Engineer: What is the target, and how does the starting design sit on it?

The target, a cyanobacterial BadM/Rrf2 family transcriptional regulator: MIGNRKPFVKETILNLVDDRQRKVLVTVARMKLTTRAHYSVKALLDLSLQPGYGPTSVKAIARRQDIPAPYLEKLLIEMRRAGLVNSVRGALGGYQLARQPGKISLGQILEAVGETIEPLPHHTADAKATEDWVTLTLWRQLHQKLKEALYGISLEDLYYDARSWQAACGEETSFVV

The starting design, a 63-residue minibinder: EFSFAERLLIFLSVAIWIAKRRGDPEETRFLERLAERLRENPSEESSEEISEIFEALFRVFFR

Modelled complex:
Amino acid sequence: MIGNRKPFVKETILNLVDDRQRKVLVTVARMKLTTRAHYSVKALLDLSLQPGYGPTSVKAIARRQDIPAPYLEKLLIEMRRAGLVNSVRGALGGYQLARQPGKISLGQILEAVGETIEPLPHHTADAKATEDWVTLTLWRQLHQKLKEALYGISLEDLYYDARSWQAACGEETSFVV
Amino acid sequence: EFSFAERLLIFLSVAIWIAKRRGDPEETRFLERLAERLRENPSEESSEEISEIFEALFRVFFR
């Protein structure tokens, strides 16, 4: 490995390191996951903090996590269909986790809310089709590794990662638990 | 449903998370820069920029 490249220029950035790292981290966290995925993870993390992992109402989750309630309900319905949450009837009902947080993976959440984990579906008939056979093979290998990684990250992992960031920065993040 | 750029950002997001868990701040910062560039210009990717992204993703995922 030729890690002999000079470090990125840091001295000019030192005055903004915390602010820039924070903005990039928050932006990357929000851009790491689509809005659908981000809200879904927040909702499940919220449930993981409730007594018995719920049940709690859609309105209560939406208020605590600052998510539009109609949008959140659509996501909870999708996650219920995937077996990640259960609905409970009655005046004190709502949604609850169907599994322990350590048994819910990020890959399962993404799949439940319609985030594709499949290879890019682009079918171009341009001049690159033959050259892209090698690229397609590399892309397939990378996609397999991504899938393995996503299914290896649990809701519990995401919880501890978020709390680590809060403790290190000493301030509230966009991730409210 | 996702654009090409959005799918790459998903890969970069996971790669950044892995790099942070490995305690590799240099790789983390590099990946974050790639993601920011892609976010700012999602339809103006050059072949060099795409190659950088794939090389970085392979470095992280196949380590």

Analyst: Nothing here is measured in a lab: the structures are predicted, and each effect is judged by how a model scores the interface. The binder has three helices, and the first and third face the target. From helix 3, Phe54, Leu57, Phe58, Phe61 and Phe62 gather around the target's Leu142, on a largely hydrophobic helical face running from Leu138 to Leu146. From helix 1, Leu8, Phe11 and Val14 meet the same face, while Trp17 reaches the target's Ile153 and hydrogen-bonds to its Asp161. The binder's Phe2, Phe4, Arg7 and Ser13 touch target loops at Thr34, Leu120 and Lys32.

Each candidate makes one substitution in the binder and is compared with the template, meaning the best design so far.

Engineer: What does Glu27Ile do in helix 2?

Analyst: It scores about level with the template, so the starting design stays. Neither the glutamate nor the isoleucine has a lasting contact with the target. The pose moves, but trading charge for hydrocarbon away from the interface seems to matter little.

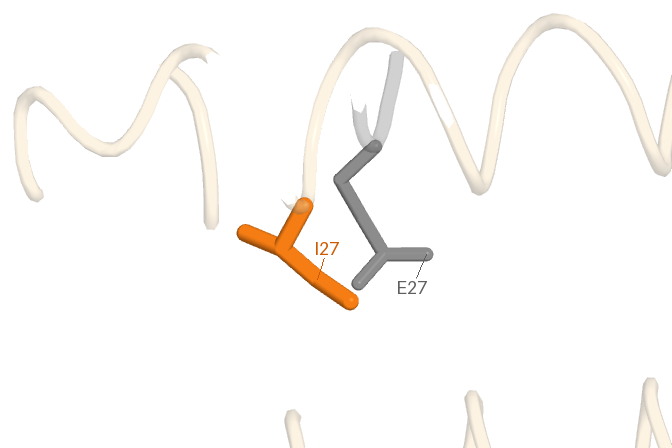
Glu27Ile, with no target residue near enough to draw; close-ups show the old side chain in gray, the new one in orange and target residues in blue. Dashes in these pictures mark polar contacts in a single prediction; the text follows the consensus of the predictions, so the two can differ.

Engineer: And Phe30His, further along that helix?

Analyst: Computed binding is essentially unchanged, and Phe30 stays. Neither ring engages the target steadily. The binder repositions and its Phe2 loses touch with the target's Thr34, at no apparent net cost.

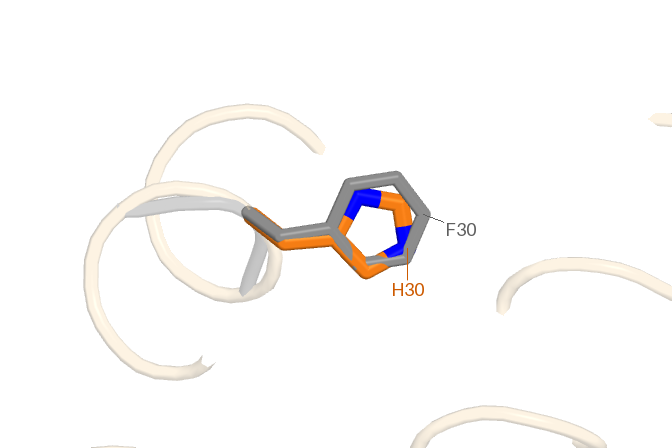
Phe30His, with the old binder overlaid on the new pose and no target residue close enough to show.

Engineer: How does Phe61Ile fare in helix 3?

Analyst: That candidate scores below the template and is dropped. Phe61 lies against the target's Leu142, Lys145 and Leu146, while the isoleucine version has no reliably predicted pose. Both residues are hydrophobic, so the likely difference is shape: a short, branched side chain cannot cover what a broad ring does.

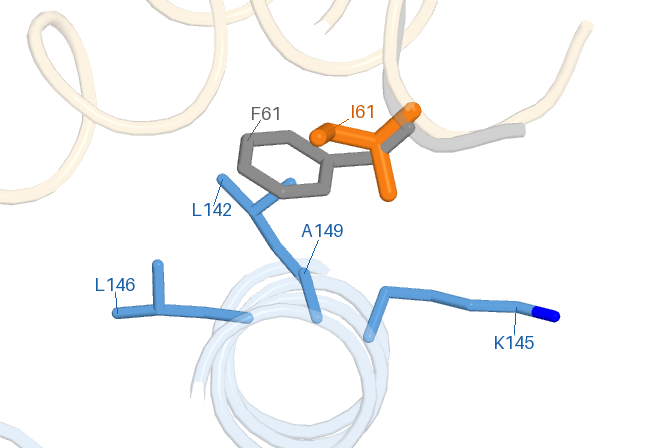
Phe61Ile, overlaid on the earlier pose beside the target's Leu142, Lys145, Leu146 and Ala149.

Engineer: What about Phe2Met, in the loop at the binder's N-terminus?

Analyst: Computed binding goes up, and this becomes the template. Phe2 rests against the target's Thr34, whereas the methionine finds no steady partner and the pose shifts. That contact is evidently dispensable. The binder may settle better without the ring, but the contacts themselves don't explain the gain.

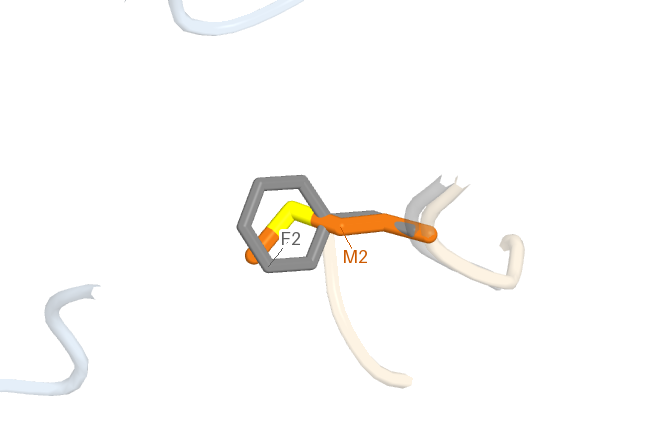
Phe2Met, with the old binder overlaid on the new pose and no target residue within drawing range.

Engineer: With Met2 in place, what happens with Phe62Met near the other end?

Analyst: Computed binding goes down, so Phe62 is retained. The ring touches the target's Gln141, Leu142 and Lys145; methionine keeps the two polar neighbors but misses Leu142. The pose also shifts: the binder's Phe4 and Leu8 leave the target's Leu120, Phe4 meets Trp139 instead, and the binder's Phe54 leaves Leu138. The ring probably helps seat the whole binder.

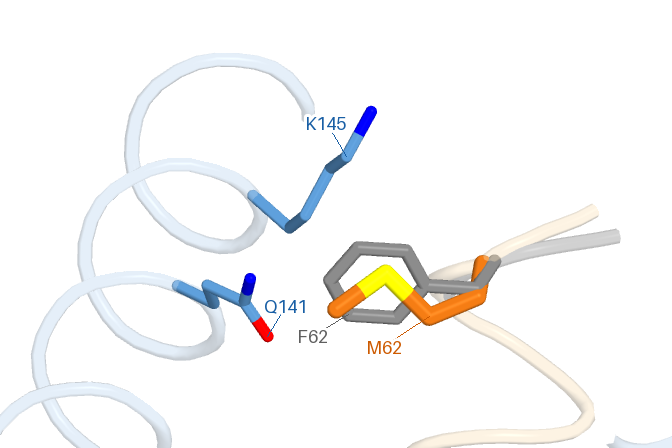
Phe62Met, with the old binder overlaid on the new pose, beside the target's Gln141 and Lys145.

Engineer: Over in helix 1, how does Trp17Gln compare?

Analyst: It scores far below the template and is discarded. In the template, Trp17 spreads across the target's Ile153, Asp157 and Leu158. With glutamine, the binder cannot be placed with confidence. Glutamine can still form hydrogen bonds, so the indole's large nonpolar surface is probably what is missed.

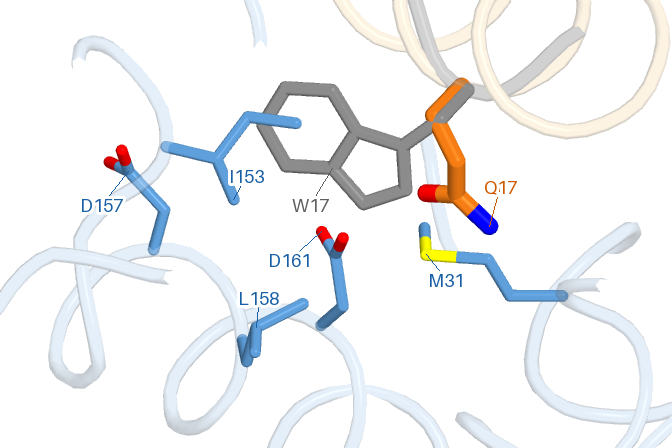
Trp17Gln, overlaid on the earlier pose among the target's Met31, Ile153, Asp157, Leu158 and Asp161.

Engineer: What comes of Val14Leu, one turn earlier?

Analyst: Computed binding goes down sharply, and the valine stays. Val14 sits against the target's Leu146, and the leucine candidate has no dependable pose. Leucine adds only one carbon, but it reaches further and branches differently, which suggests a tight space.

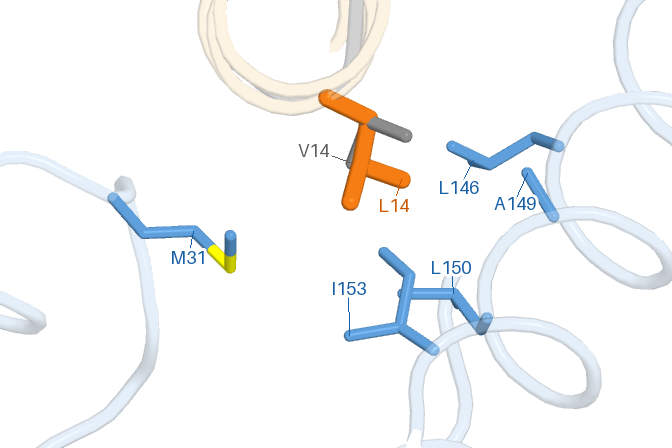
Val14Leu, overlaid on the earlier pose near the target's Met31, Leu146, Ala149, Leu150 and Ile153.

Engineer: Back at position 62, what does Phe62Ile give?

Analyst: A candidate that scores far below the template, which again keeps Phe62. Where the ring meets the target's Gln141, Leu142 and Lys145, isoleucine leaves the binding mode uncertain. Flexible methionine may partly imitate the ring's reach, while isoleucine, shorter and branched beside the backbone, presumably cannot.

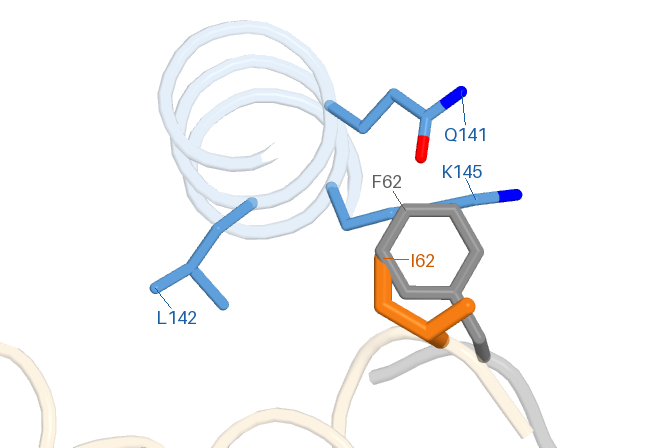
Phe62Ile beside the target's Gln141, Leu142 and Lys145.

Engineer: And Val14Phe?

Analyst: Here computed binding goes down steeply, so Val14 remains. Its contact with the target's Leu146 gives way to a complex with no trustworthy pose. Two larger hydrophobic residues have now fared badly here, consistent with extra bulk preventing helix 1 from lying close to the target.

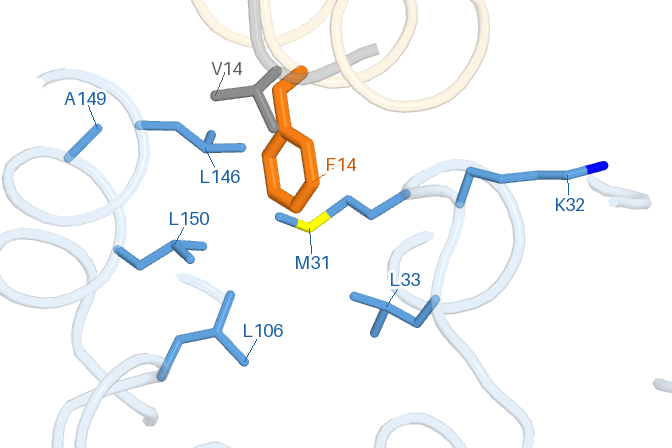
Val14Phe, with target residues including Met31, Lys32, Leu146, Ala149 and Leu150.

Engineer: What is the effect of Arg21Ser, further along helix 1?

Analyst: The candidate scores below the template and is set aside. Arg21 forms a salt bridge with the target's Asp157 in the template. Serine has neither the charge nor the length for that, and its pose is uncertain. The ion pair likely helps hold this end of the helix.

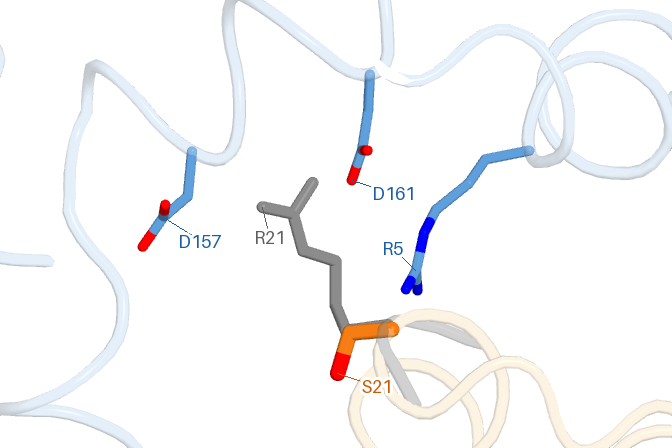
Arg21Ser, overlaid on the earlier pose near the target's Arg5, Asp157 and Asp161.

Engineer: How about Phe54Gln in helix 3?

Analyst: It scores above the template and takes its place, carrying Met2 along. Phe54 touches the target's Leu138, Trp139 and Leu142. Glutamine keeps the first two and gives up Leu142, and the pose adjusts. Perhaps a slimmer side chain with a polar tip suits this edge of the hydrophobic patch and lets its neighbors settle, though no new contact at this position accounts for the improvement.

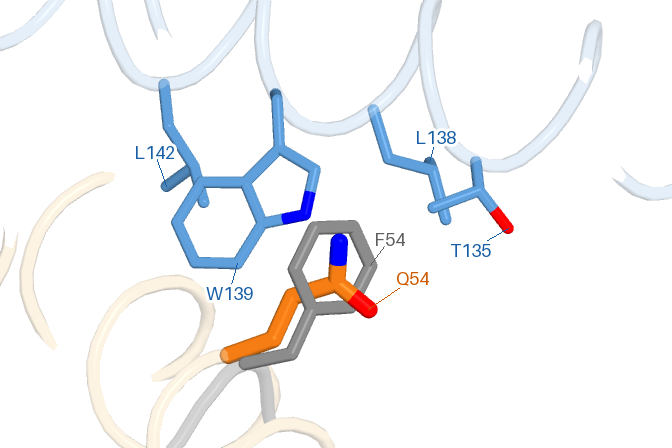
Phe54Gln beside the target's Thr135, Leu138, Trp139 and Leu142.

Engineer: What does Leu57Ile do on that template?

Analyst: Computed binding goes down a long way, and Leu57 is kept. Leucine bridges the target's Trp139 and Leu142; isoleucine reaches only Leu142, in a shifted pose. The two are isomers, so size is not the issue. Moving the branch toward the backbone probably spoils the fit against the tryptophan, and it is also somewhat less favorable in a helix.

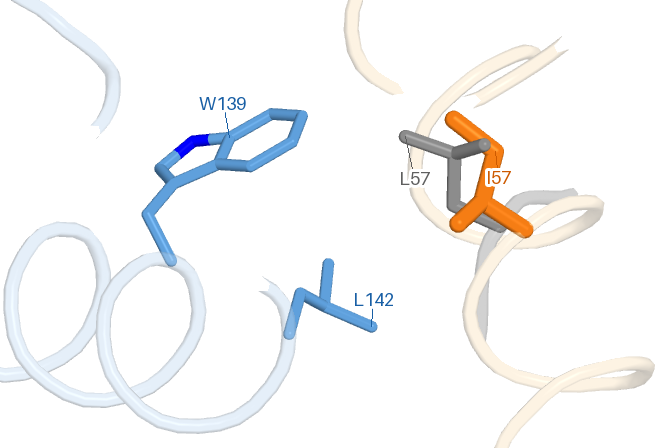
Leu57Ile next to the target's Trp139 and Leu142.

Engineer: And the reverse exchange in helix 1, Ile10Leu?

Analyst: There is no real change in computed binding, so the template keeps Ile10. Both side chains contact the target's Ile117 and Leu146. This position appears less particular about branching, with either shape reaching the same partners.

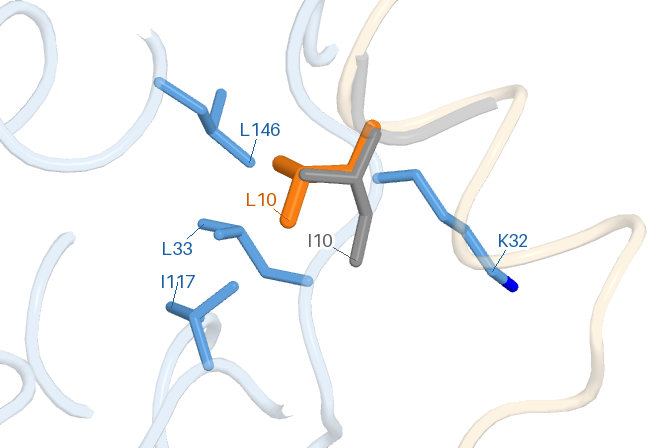
Ile10Leu among the target's Lys32, Leu33, Ile117 and Leu146.

Engineer: What happens with Arg39Glu, a charge reversal in helix 2?

Analyst: Computed binding goes up, and Glu39 joins Met2 and Gln54 in the template. The arginine has no consistent target contact, but the glutamate forms a salt bridge with the target's Lys32. The binder's Trp17 also picks up contacts with the target's Leu158 and Asp161. Placing a negative charge near that lysine plausibly gives helix 2 a hold of its own and steadies helix 1.

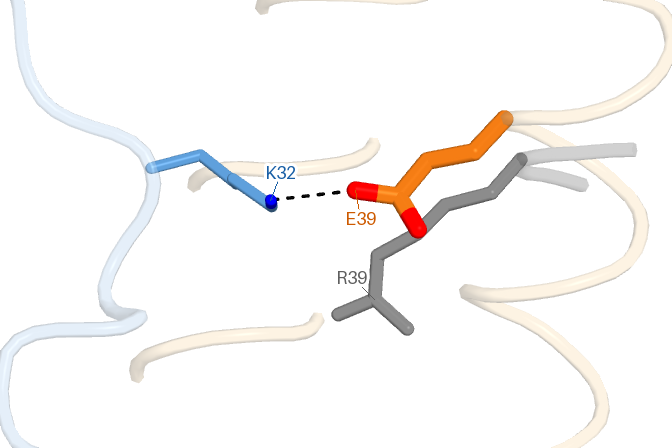
Arg39Glu with the target's Lys32.

Engineer: How does Phe58Met compare in helix 3?

Analyst: The two score about the same, and Phe58 stays. Methionine lies against the target's Leu138 and Leu142 just as the ring does. Here it preserves both hydrophobic partners, which may be why it is tolerated better than at position 62.

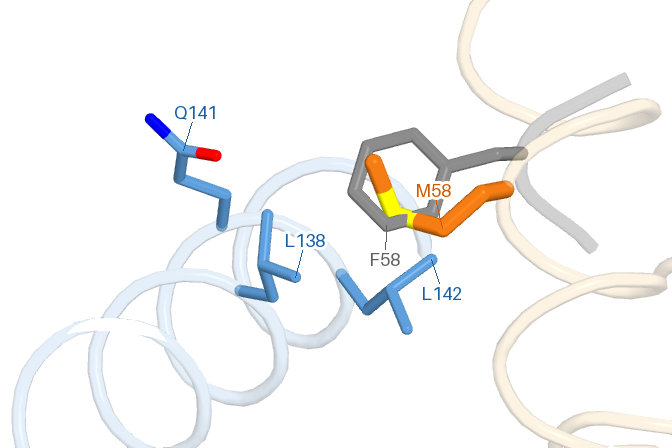
Phe58Met beside the target's Leu138, Gln141 and Leu142.

Engineer: What about Lys20Arg in helix 1?

Analyst: Computed binding holds roughly steady, leaving the template as it is. Lys20 only grazes the target's Trp165. Arginine instead lies against the target's Arg30, bringing two positive charges together, and the binder's Trp17 loses the target's Leu158. The added contact may offset those drawbacks.

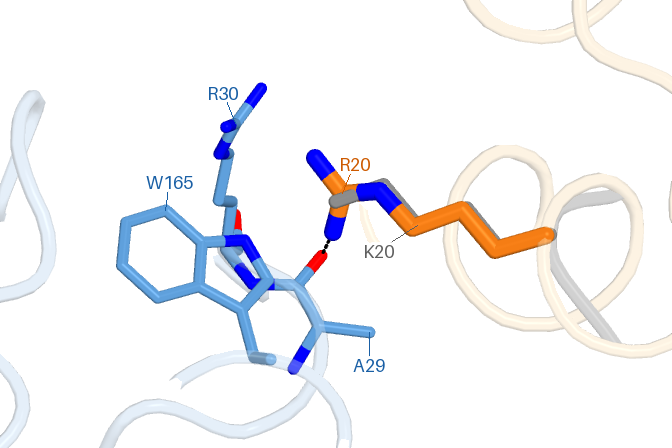
Lys20Arg near the target's Ala29, Arg30 and Trp165.

Engineer: And Lys20Leu?

Analyst: It scores below the template, so Lys20 stays. Leucine meets the target's Arg30 and Trp165, where lysine hardly makes contact. Elsewhere, the binder's Met2 gains the target's Glu115 and its Ile10 gains the target's Leu110. However, the binder's Leu9 loses the target's Lys32, and its Ser13 moves a backbone hydrogen bond from the target's Arg30 to Met31. The disturbed fit along that loop may outweigh the additions, though the contacts don't settle it.

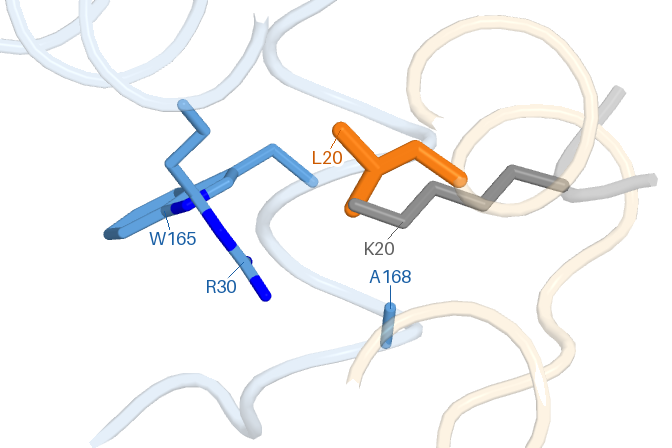
Lys20Leu near the target's Arg30, Trp165 and Ala168.

Engineer: Which design comes out best overall?

Analyst: The one carrying Phe2Met, Phe54Gln and Arg39Glu. It scores far above the starting design, and its interface is predicted with confidence.

Its sequence is: EMSFAERLLIFLSVAIWIAKRRGDPEETRFLERLAERLEENPSEESSEEISEIQEALFRVFFR

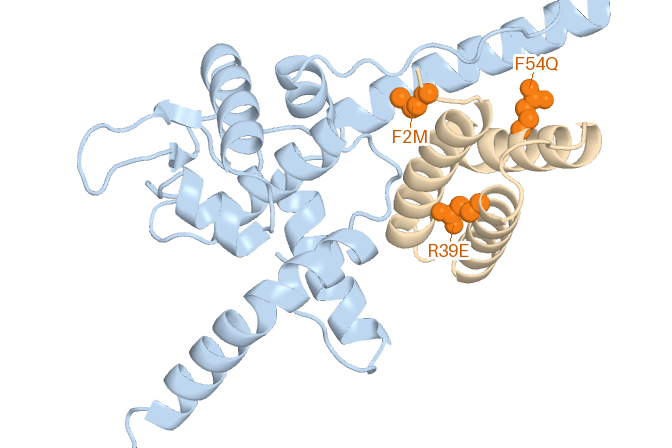
The final complex, with the target in pale blue, the binder in pale orange and the side chains that differ from the start as orange spheres.

Engineer: So what does this target want from a binder?

Analyst: The predictions favor closely fitted hydrophobic side chains on the target's helical face around Trp139, Leu142 and Leu146. On the binder, that means phenylalanine at 61 and 62, leucine at 57 and a compact valine at 14, with the large Trp17 covering the target's Ile153 and Leu158. The binder's Phe11 also lies in this core, and its Ser13 hydrogen-bonds to the backbone of the target's Arg30 and Lys32, though neither is varied.

Around that core, the predictions favor complementary charges: the binder's Arg21 against the target's Asp157, and its Glu39 against the target's Lys32. Glutamine is preferred to phenylalanine at binder position 54, and methionine to phenylalanine at 2. There is some freedom at 10 and 58, where the hydrophobic alternatives keep the same partners, and at 27 and 30, away from the interface.

The changes to avoid in the binder are extra bulk at 14, isoleucine at 57, giving up the rings at 17, 61 or 62, removing the charge at 21, and leucine at 20. For predicted binding to this target, shape and charge in the right places count for more than added hydrophobic contact.